# Designing a minibinder for a MarR family regulator

The target is a DNA-binding MarR family transcriptional regulator from Actinomycetes.

Target sequence: MCDSNNRLGNIPHVKYCYDGLVTENLADDHRITAIGLLFEVHTGLAARFAAQFEEHGLSTVEFEVLMRLRRSAGHQLRMTDLAAQAALSTSGATRVVDRMVRDGLVCRRACPSDRRSSYAVLTRAGQQRLDDTLPGHLQLIEQWFTGQFEPAELTTLLDTLRRLRDAVHPQATAGSDEATASVR

Starting binder sequence: MGLTPENEEIAKEELRKLMEENKGAESFEDFYALVKDGYEEFADDNNLDDYYLMFPILFYYVYIELYL

Nothing here is measured in the lab: every structure and every outcome is a computed prediction.

## The target's arginines and nonpolar patches

The first design mutates the starting binder with D44→Q + Y60→W. D44, on the binder's second helix, lies against target R95 and forms a salt bridge with target R99, while Y60, on the third helix, rests on target I35 and F39. The pair ranks far worse, and the binder can no longer be placed reliably. A lost charge pair or an oversized ring could be responsible. The starting sequence remains the working design.

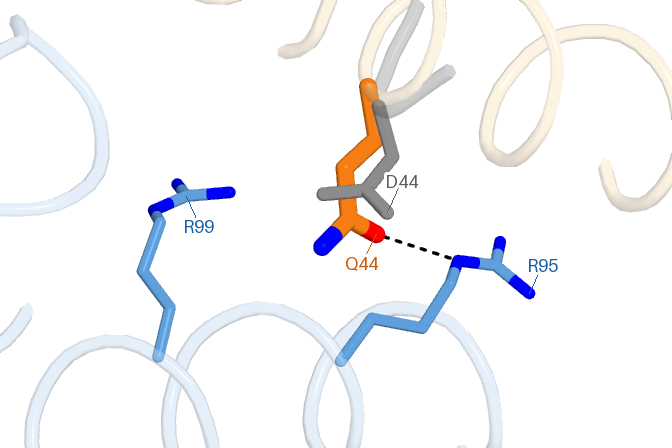
Binder D44→Q, with the old side chain in gray, the new one in orange, and target R95 and R99 in blue. In every panel, a dashed line is a polar contact in that particular model; the text follows the consensus of the predictions, so the two can differ.

E26→K reverses the charge of a binder loop residue that has no steady partner on the target. The ranking hardly moves. The lysine finds no partner either, which probably explains the indifference, and the mutation is not kept.

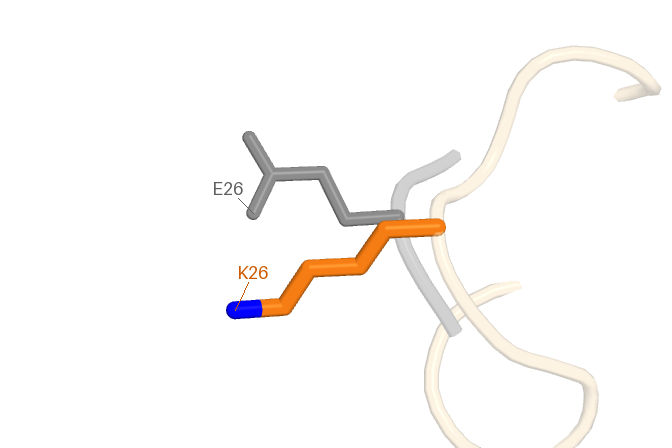
Binder E26→K, with no target residue near enough to draw.

Next comes L3→S + Y52→L + L53→F. Binder L3 touches target A46 and A47, Y52 sits among target V61, L88, G92 and V96, and L53 meets target V61 and E64. This design comes out behind in the prediction, with no dependable binding geometry. All three mutations reshape largely nonpolar contacts, so any of them might spoil the fit.

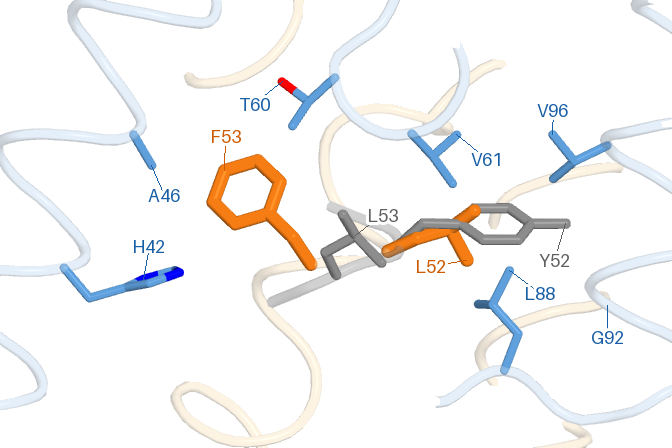
Binder L53→F + Y52→L, with target residues including T60, V61, L88 and V96.

In E41→Y + M54→Q, both binder residues are peripheral: E41 grazes target R95, and M54 grazes target H42 and T43. The design ranks about level and is set aside. The replacements remain just as loosely engaged, suggesting that little depends on them here, although Q54 also brushes target A46 and binder D44 gains a salt bridge to target R95.

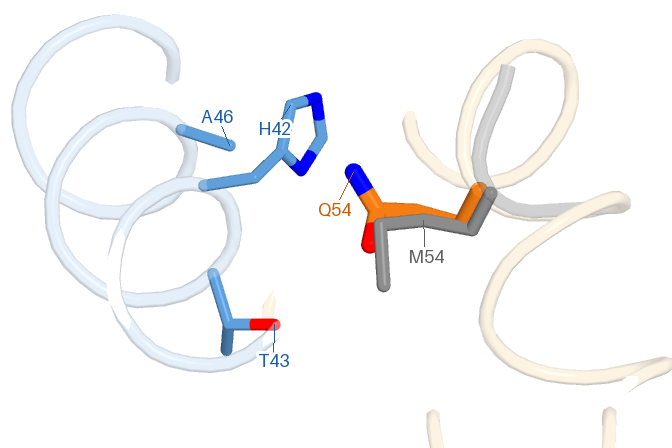
Binder M54→Q beside target H42, T43 and A46.

I57→M changes a third-helix residue that sits against target F39 and H42. It is computed to be unfavorable, and the binder's placement becomes uncertain. Both side chains are hydrophobic, so shape is the likely issue: branched isoleucine may fit this surface better than longer, more flexible methionine.

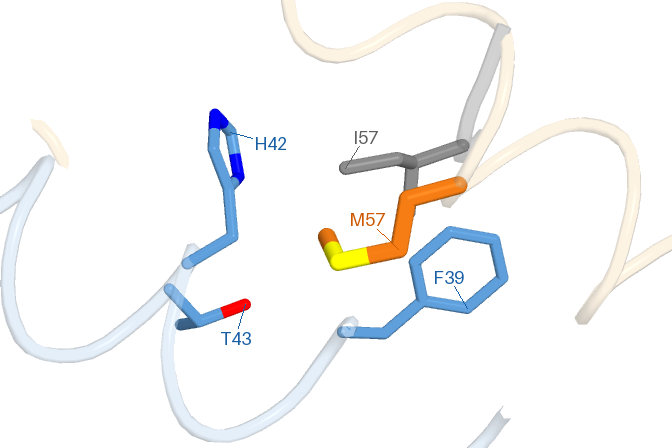
Binder I57→M beside target F39, H42 and T43.

## Around target T60 and along the third helix

D50→N removes the charge from a binder residue that hydrogen-bonds to the backbone and side chain of target T60. The prediction is essentially unchanged, so the working design stays as it is. Asparagine makes the same bonds, suggesting that they do not need a charge. Elsewhere, binder D44 picks up a salt bridge to target R95.

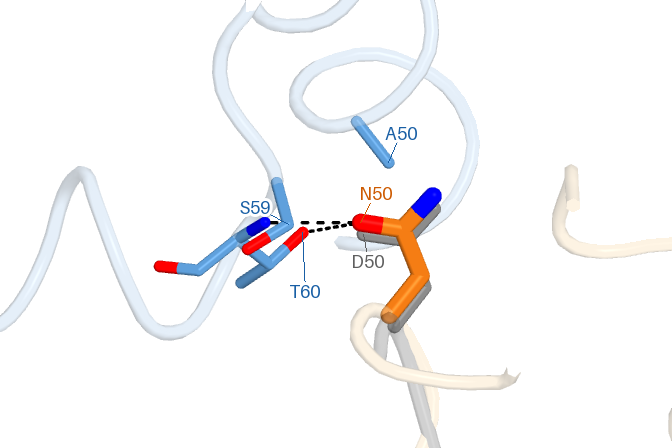
Binder D50→N near target A50, S59 and T60.

M54→Q + I57→Q + Y60→L alters a stripe along the third helix. M54 skims target H42 and T43, I57 covers target F39 and H42, and Y60 meets target I35 and F39. The design falls far behind, and no reliable complex emerges. M54→Q was tolerated in another combination, so suspicion falls on the lost hydrophobic cover around target F39.

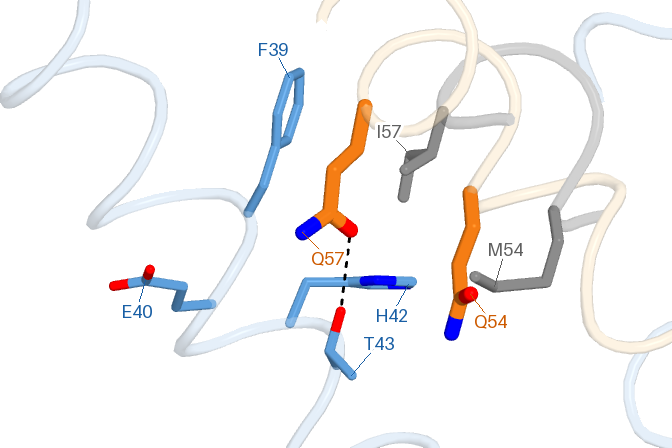
Binder I57→Q + M54→Q, with target residues including F39, H42 and T43.

D49→G strips away a binder side chain that touches target S59, pairs with target R99 and sits near the like charge of target E62. The outcome is neutral, and the aspartate stays. Glycine only grazes target S59, T60 and V61, while binder D37 gains a salt bridge to target R95 and binder D50 meets target A50. These gains, along with relief from repulsion, may offset the loss.

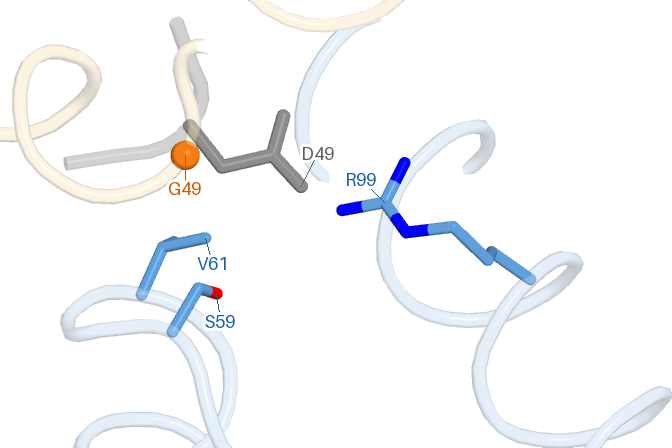
Binder D49→G near target S59, V61 and R99.

D37→E + D44→S + D50→N changes three binder aspartates. D37 hydrogen-bonds to target S89 and S91, D44 engages target R95 and R99, and D50 bonds to target T60. The combination ranks better and becomes the working design.

E37 keeps the bond to target S91, S44 only brushes the arginines, and N50 holds target T60 while taking over contact with target S59 from binder D49. Binder E41 now rests against target R95. Thinning out a crowded set of negative charges may help, but no single mutation can take the credit, and D50→N alone made no difference.

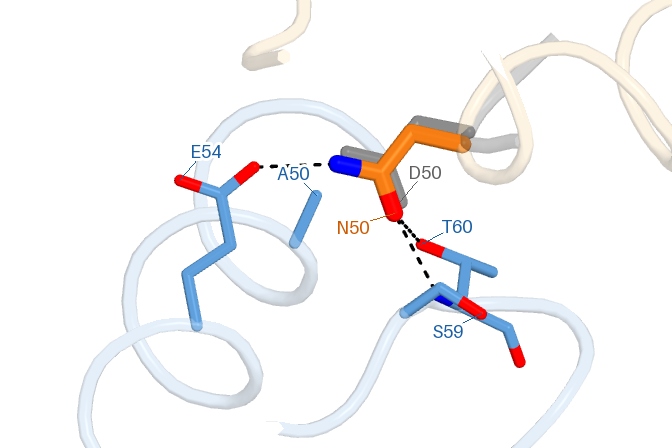
Binder D50→N with target A50, E54, S59 and T60.

## The target's A87–S89 loop and the surface near V61

E40→Q swaps an acid for an amide of similar size. Binder E40 lies against target L88 and hydrogen-bonds to both the backbone and side chain of target S89. The mutation is computed to be strongly unfavorable, leaving no trustworthy placement. A carboxylate accepts hydrogen bonds through both oxygens, whereas an amide replaces one with a donor, so this loop probably needs the acid.

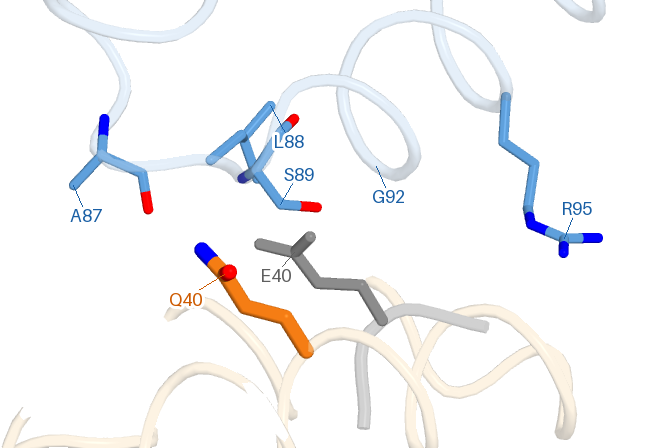
Binder E40→Q beside target A87, L88, S89, G92 and R95.

D49→Y + N50→T replaces two neighbors on the binder. D49 pairs with target R99 near target E62, and N50 contacts target S59 and T60. This design ranks far worse, with a geometry too uncertain to read. The loss of the salt bridge could matter, as could tyrosine's bulk or threonine's shorter reach.

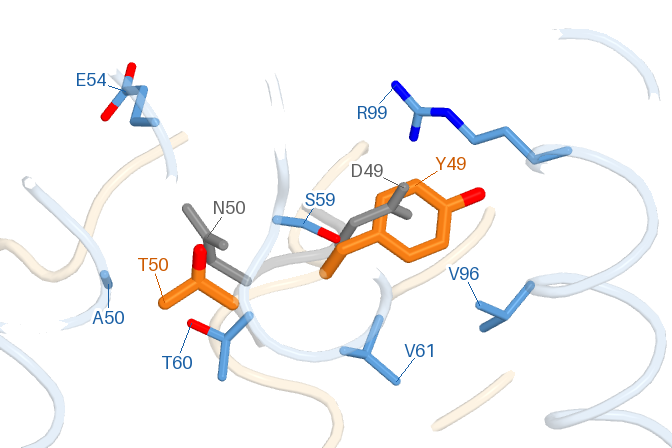
Binder D49→Y + N50→T, with target residues including S59, T60, V61 and R99.

In E26→K + K36→Q, binder E26 has no steady contact, while K36 touches target L88 and hydrogen-bonds to the backbone of target A87. The pair comes out ahead, and both mutations enter the working design. Q36 keeps the backbone bond, K26 remains unengaged, and neither Q36 nor binder E40 now leans on target L88. The earlier neutral result for E26→K points toward K36→Q, though the background differs and the contacts offer no clear reason for the gain.

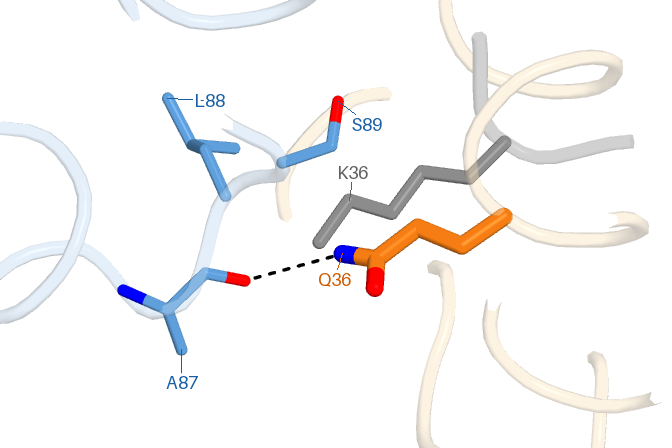
Binder K36→Q beside target A87, L88 and S89.

## The start of the third helix and positions outside the interface

M19→F + D30→E + L53→G combines two binder positions that lack steady contacts with L53, which now rests on target T60, V61 and E64. The design ranks worse. None of the new residues holds a contact, and the binder shifts, bringing its E40 back against target L88 and its D49 away from target E62. Glycine is the likeliest cause, since it removes a packing side chain and tends to loosen helices.

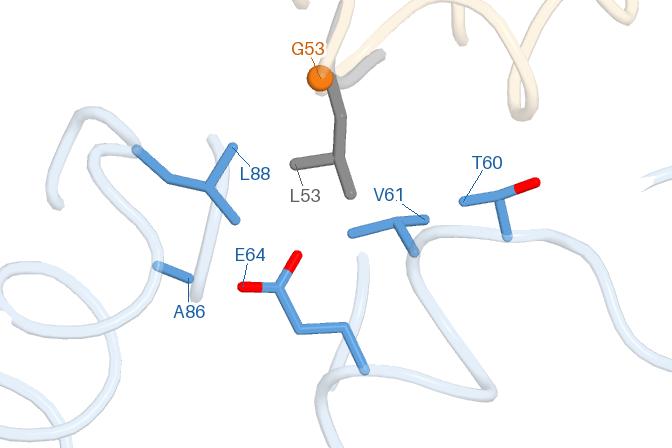
Binder L53→G, with target residues including T60, V61 and E64.

D49→G is now applied to the current working design, where D49 still pairs with target R99 and sits near target E62. This time it comes out behind. Glycine again only skims target S59, T60 and V61. New contacts, including a salt bridge from binder E41 to target R95 and a bond from the backbone of binder S44 to target R99, do not make up the difference.

Context offers an explanation. When this mutation was neutral, binder D44 could also pair with target R99. With serine at position 44, D49 may have lost its backup.

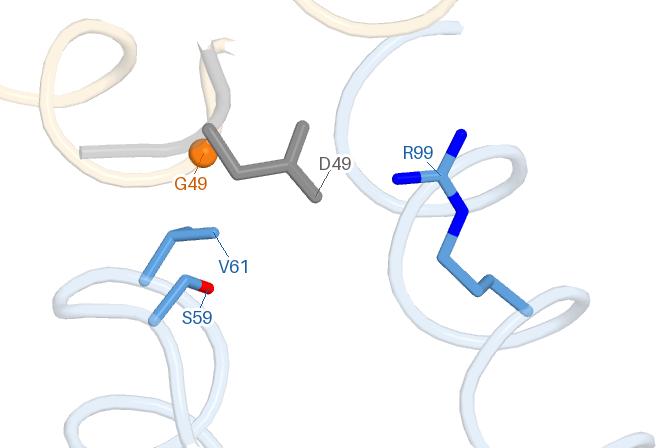
Binder D49→G with target S59, V61 and R99.

M19→F, taken alone, changes a first-helix residue with no lasting target contact. It leaves the ranking about where it was and is not carried forward. Phenylalanine also stays clear of the target, which suggests that the setback with M19→F + D30→E + L53→G came from the other mutations.

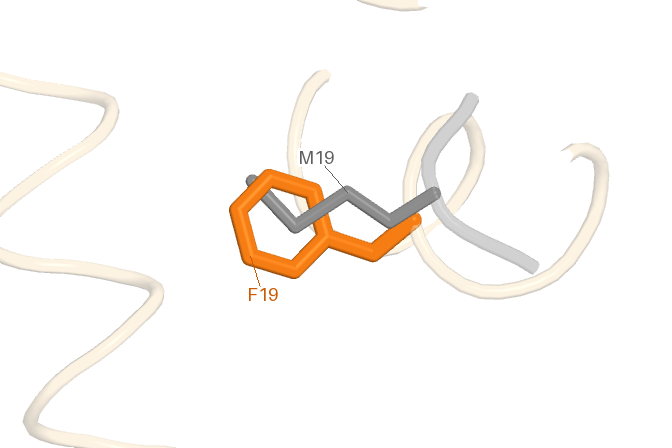
Binder M19→F, with no target residue close enough to show.

D30→E + D49→G + L53→G changes the unengaged binder D30 together with D49, the partner of target R99, and L53, which covers target T60, V61 and E64. The result is computed to be unfavorable. The binder shifts: G49 makes a backbone-to-backbone hydrogen bond with target V61, G53 merely grazes target H42, and Y52 leaves target G92. Binder E37 gains bonds to target S89 and R95, but the new contacts apparently cannot replace the missing side chains.

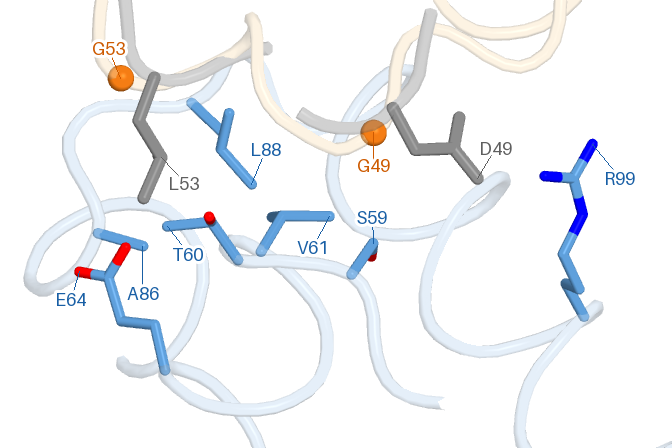
Binder D49→G + L53→G, with target residues including T60, V61, E64 and R99.

## The second helix and its surroundings

A43→L enlarges a second-helix residue that makes no steady contact with the target. It ranks better and joins the working design. Leucine makes no such contact either, so the interface does not explain the gain. One possibility is that it improves the binder's internal packing.

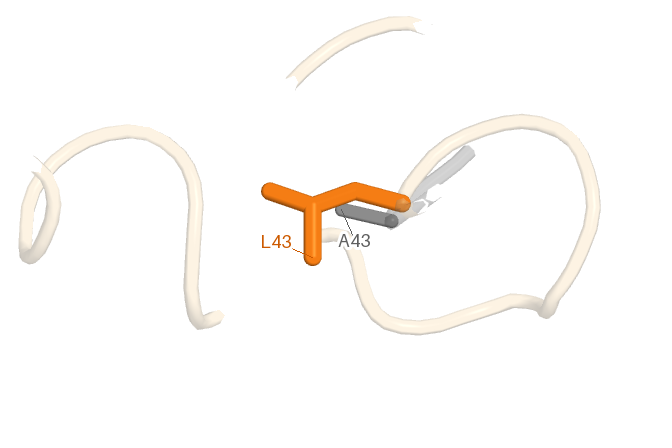
Binder A43→L, with no target residue within drawing range.

E40→H + D49→E + I57→M spans the interface. Binder E40 bonds to target S89 and touches target G92, D49 pairs with target R99, and I57 sits on target F39 and H42. The design comes out far behind in the prediction. H40 touches target L88 and bonds to the side chain of target S89 but loses the backbone bond. E49 keeps its salt bridge, and M57 retains only target F39, with binder M54 taking up target H42. The losses at positions 40 and 57 agree with the earlier single mutations, although their shares cannot be separated here.

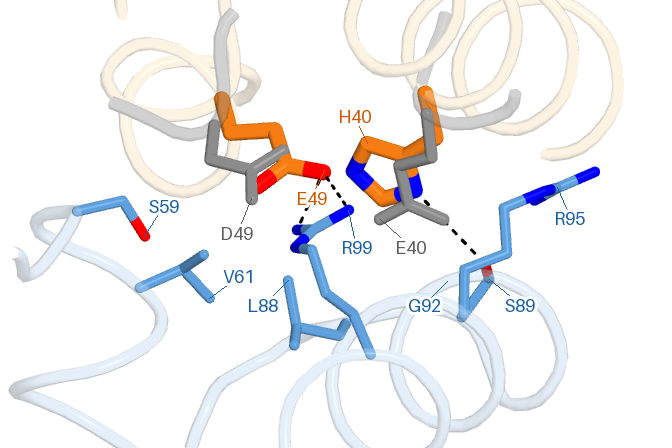
Binder E40→H + D49→E, with target residues including L88, S89, G92 and R99.

## The interface as a whole

The best design carries E26→K + K36→Q + D37→E + A43→L + D44→S + D50→N. It ranks far better than the start, and its interface is predicted with confidence.

Final binder sequence: MGLTPENEEIAKEELRKLMEENKGAKSFEDFYALVQEGYEEFLSDNNLDNYYLMFPILFYYVYIELYL

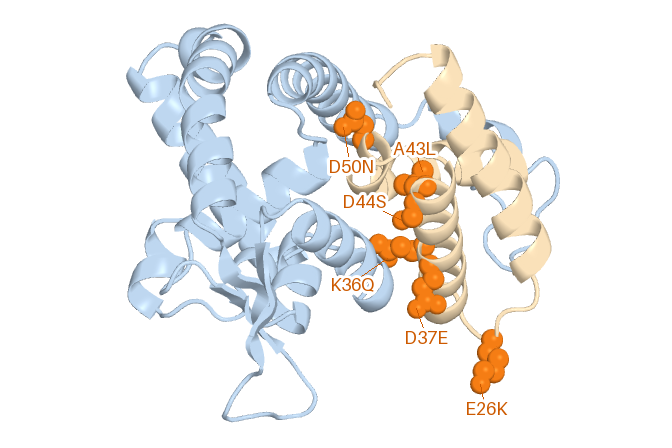
The whole final complex, with the target in pale blue, the binder in pale orange, and side chains that differ from the start as orange spheres.

The predictions favor a binder that combines precise polar anchors with a hydrophobic helix face. The clearest anchor is glutamate at binder position 40, bonded to the backbone and side chain of target S89, where even glutamine is strongly disfavored. Aspartate at position 49 supplies a partner for target R99 and appears to matter once binder D44 is gone. Position 50 suits asparagine or aspartate for bonding to target T60, and glutamine at position 36 is enough to reach the backbone of target A87.

On the hydrophobic face, the favored binder keeps its Y52 and L53 around target V61, and its I57, Y60 and Y61 around target F39, while its L3 covers target A46, A47 and A50. Only the preference for isoleucine over methionine at position 57 is isolated by a single mutation. The others rest on combined mutations or, for Y61, on modelled contacts alone.

The predictions argue against neutralizing binder E40, leaving target R99 without an acidic partner, or replacing the third helix's main packing residues with glycine or polar side chains. They also favor leucine at binder position 43, even though it has no steady contact with the target.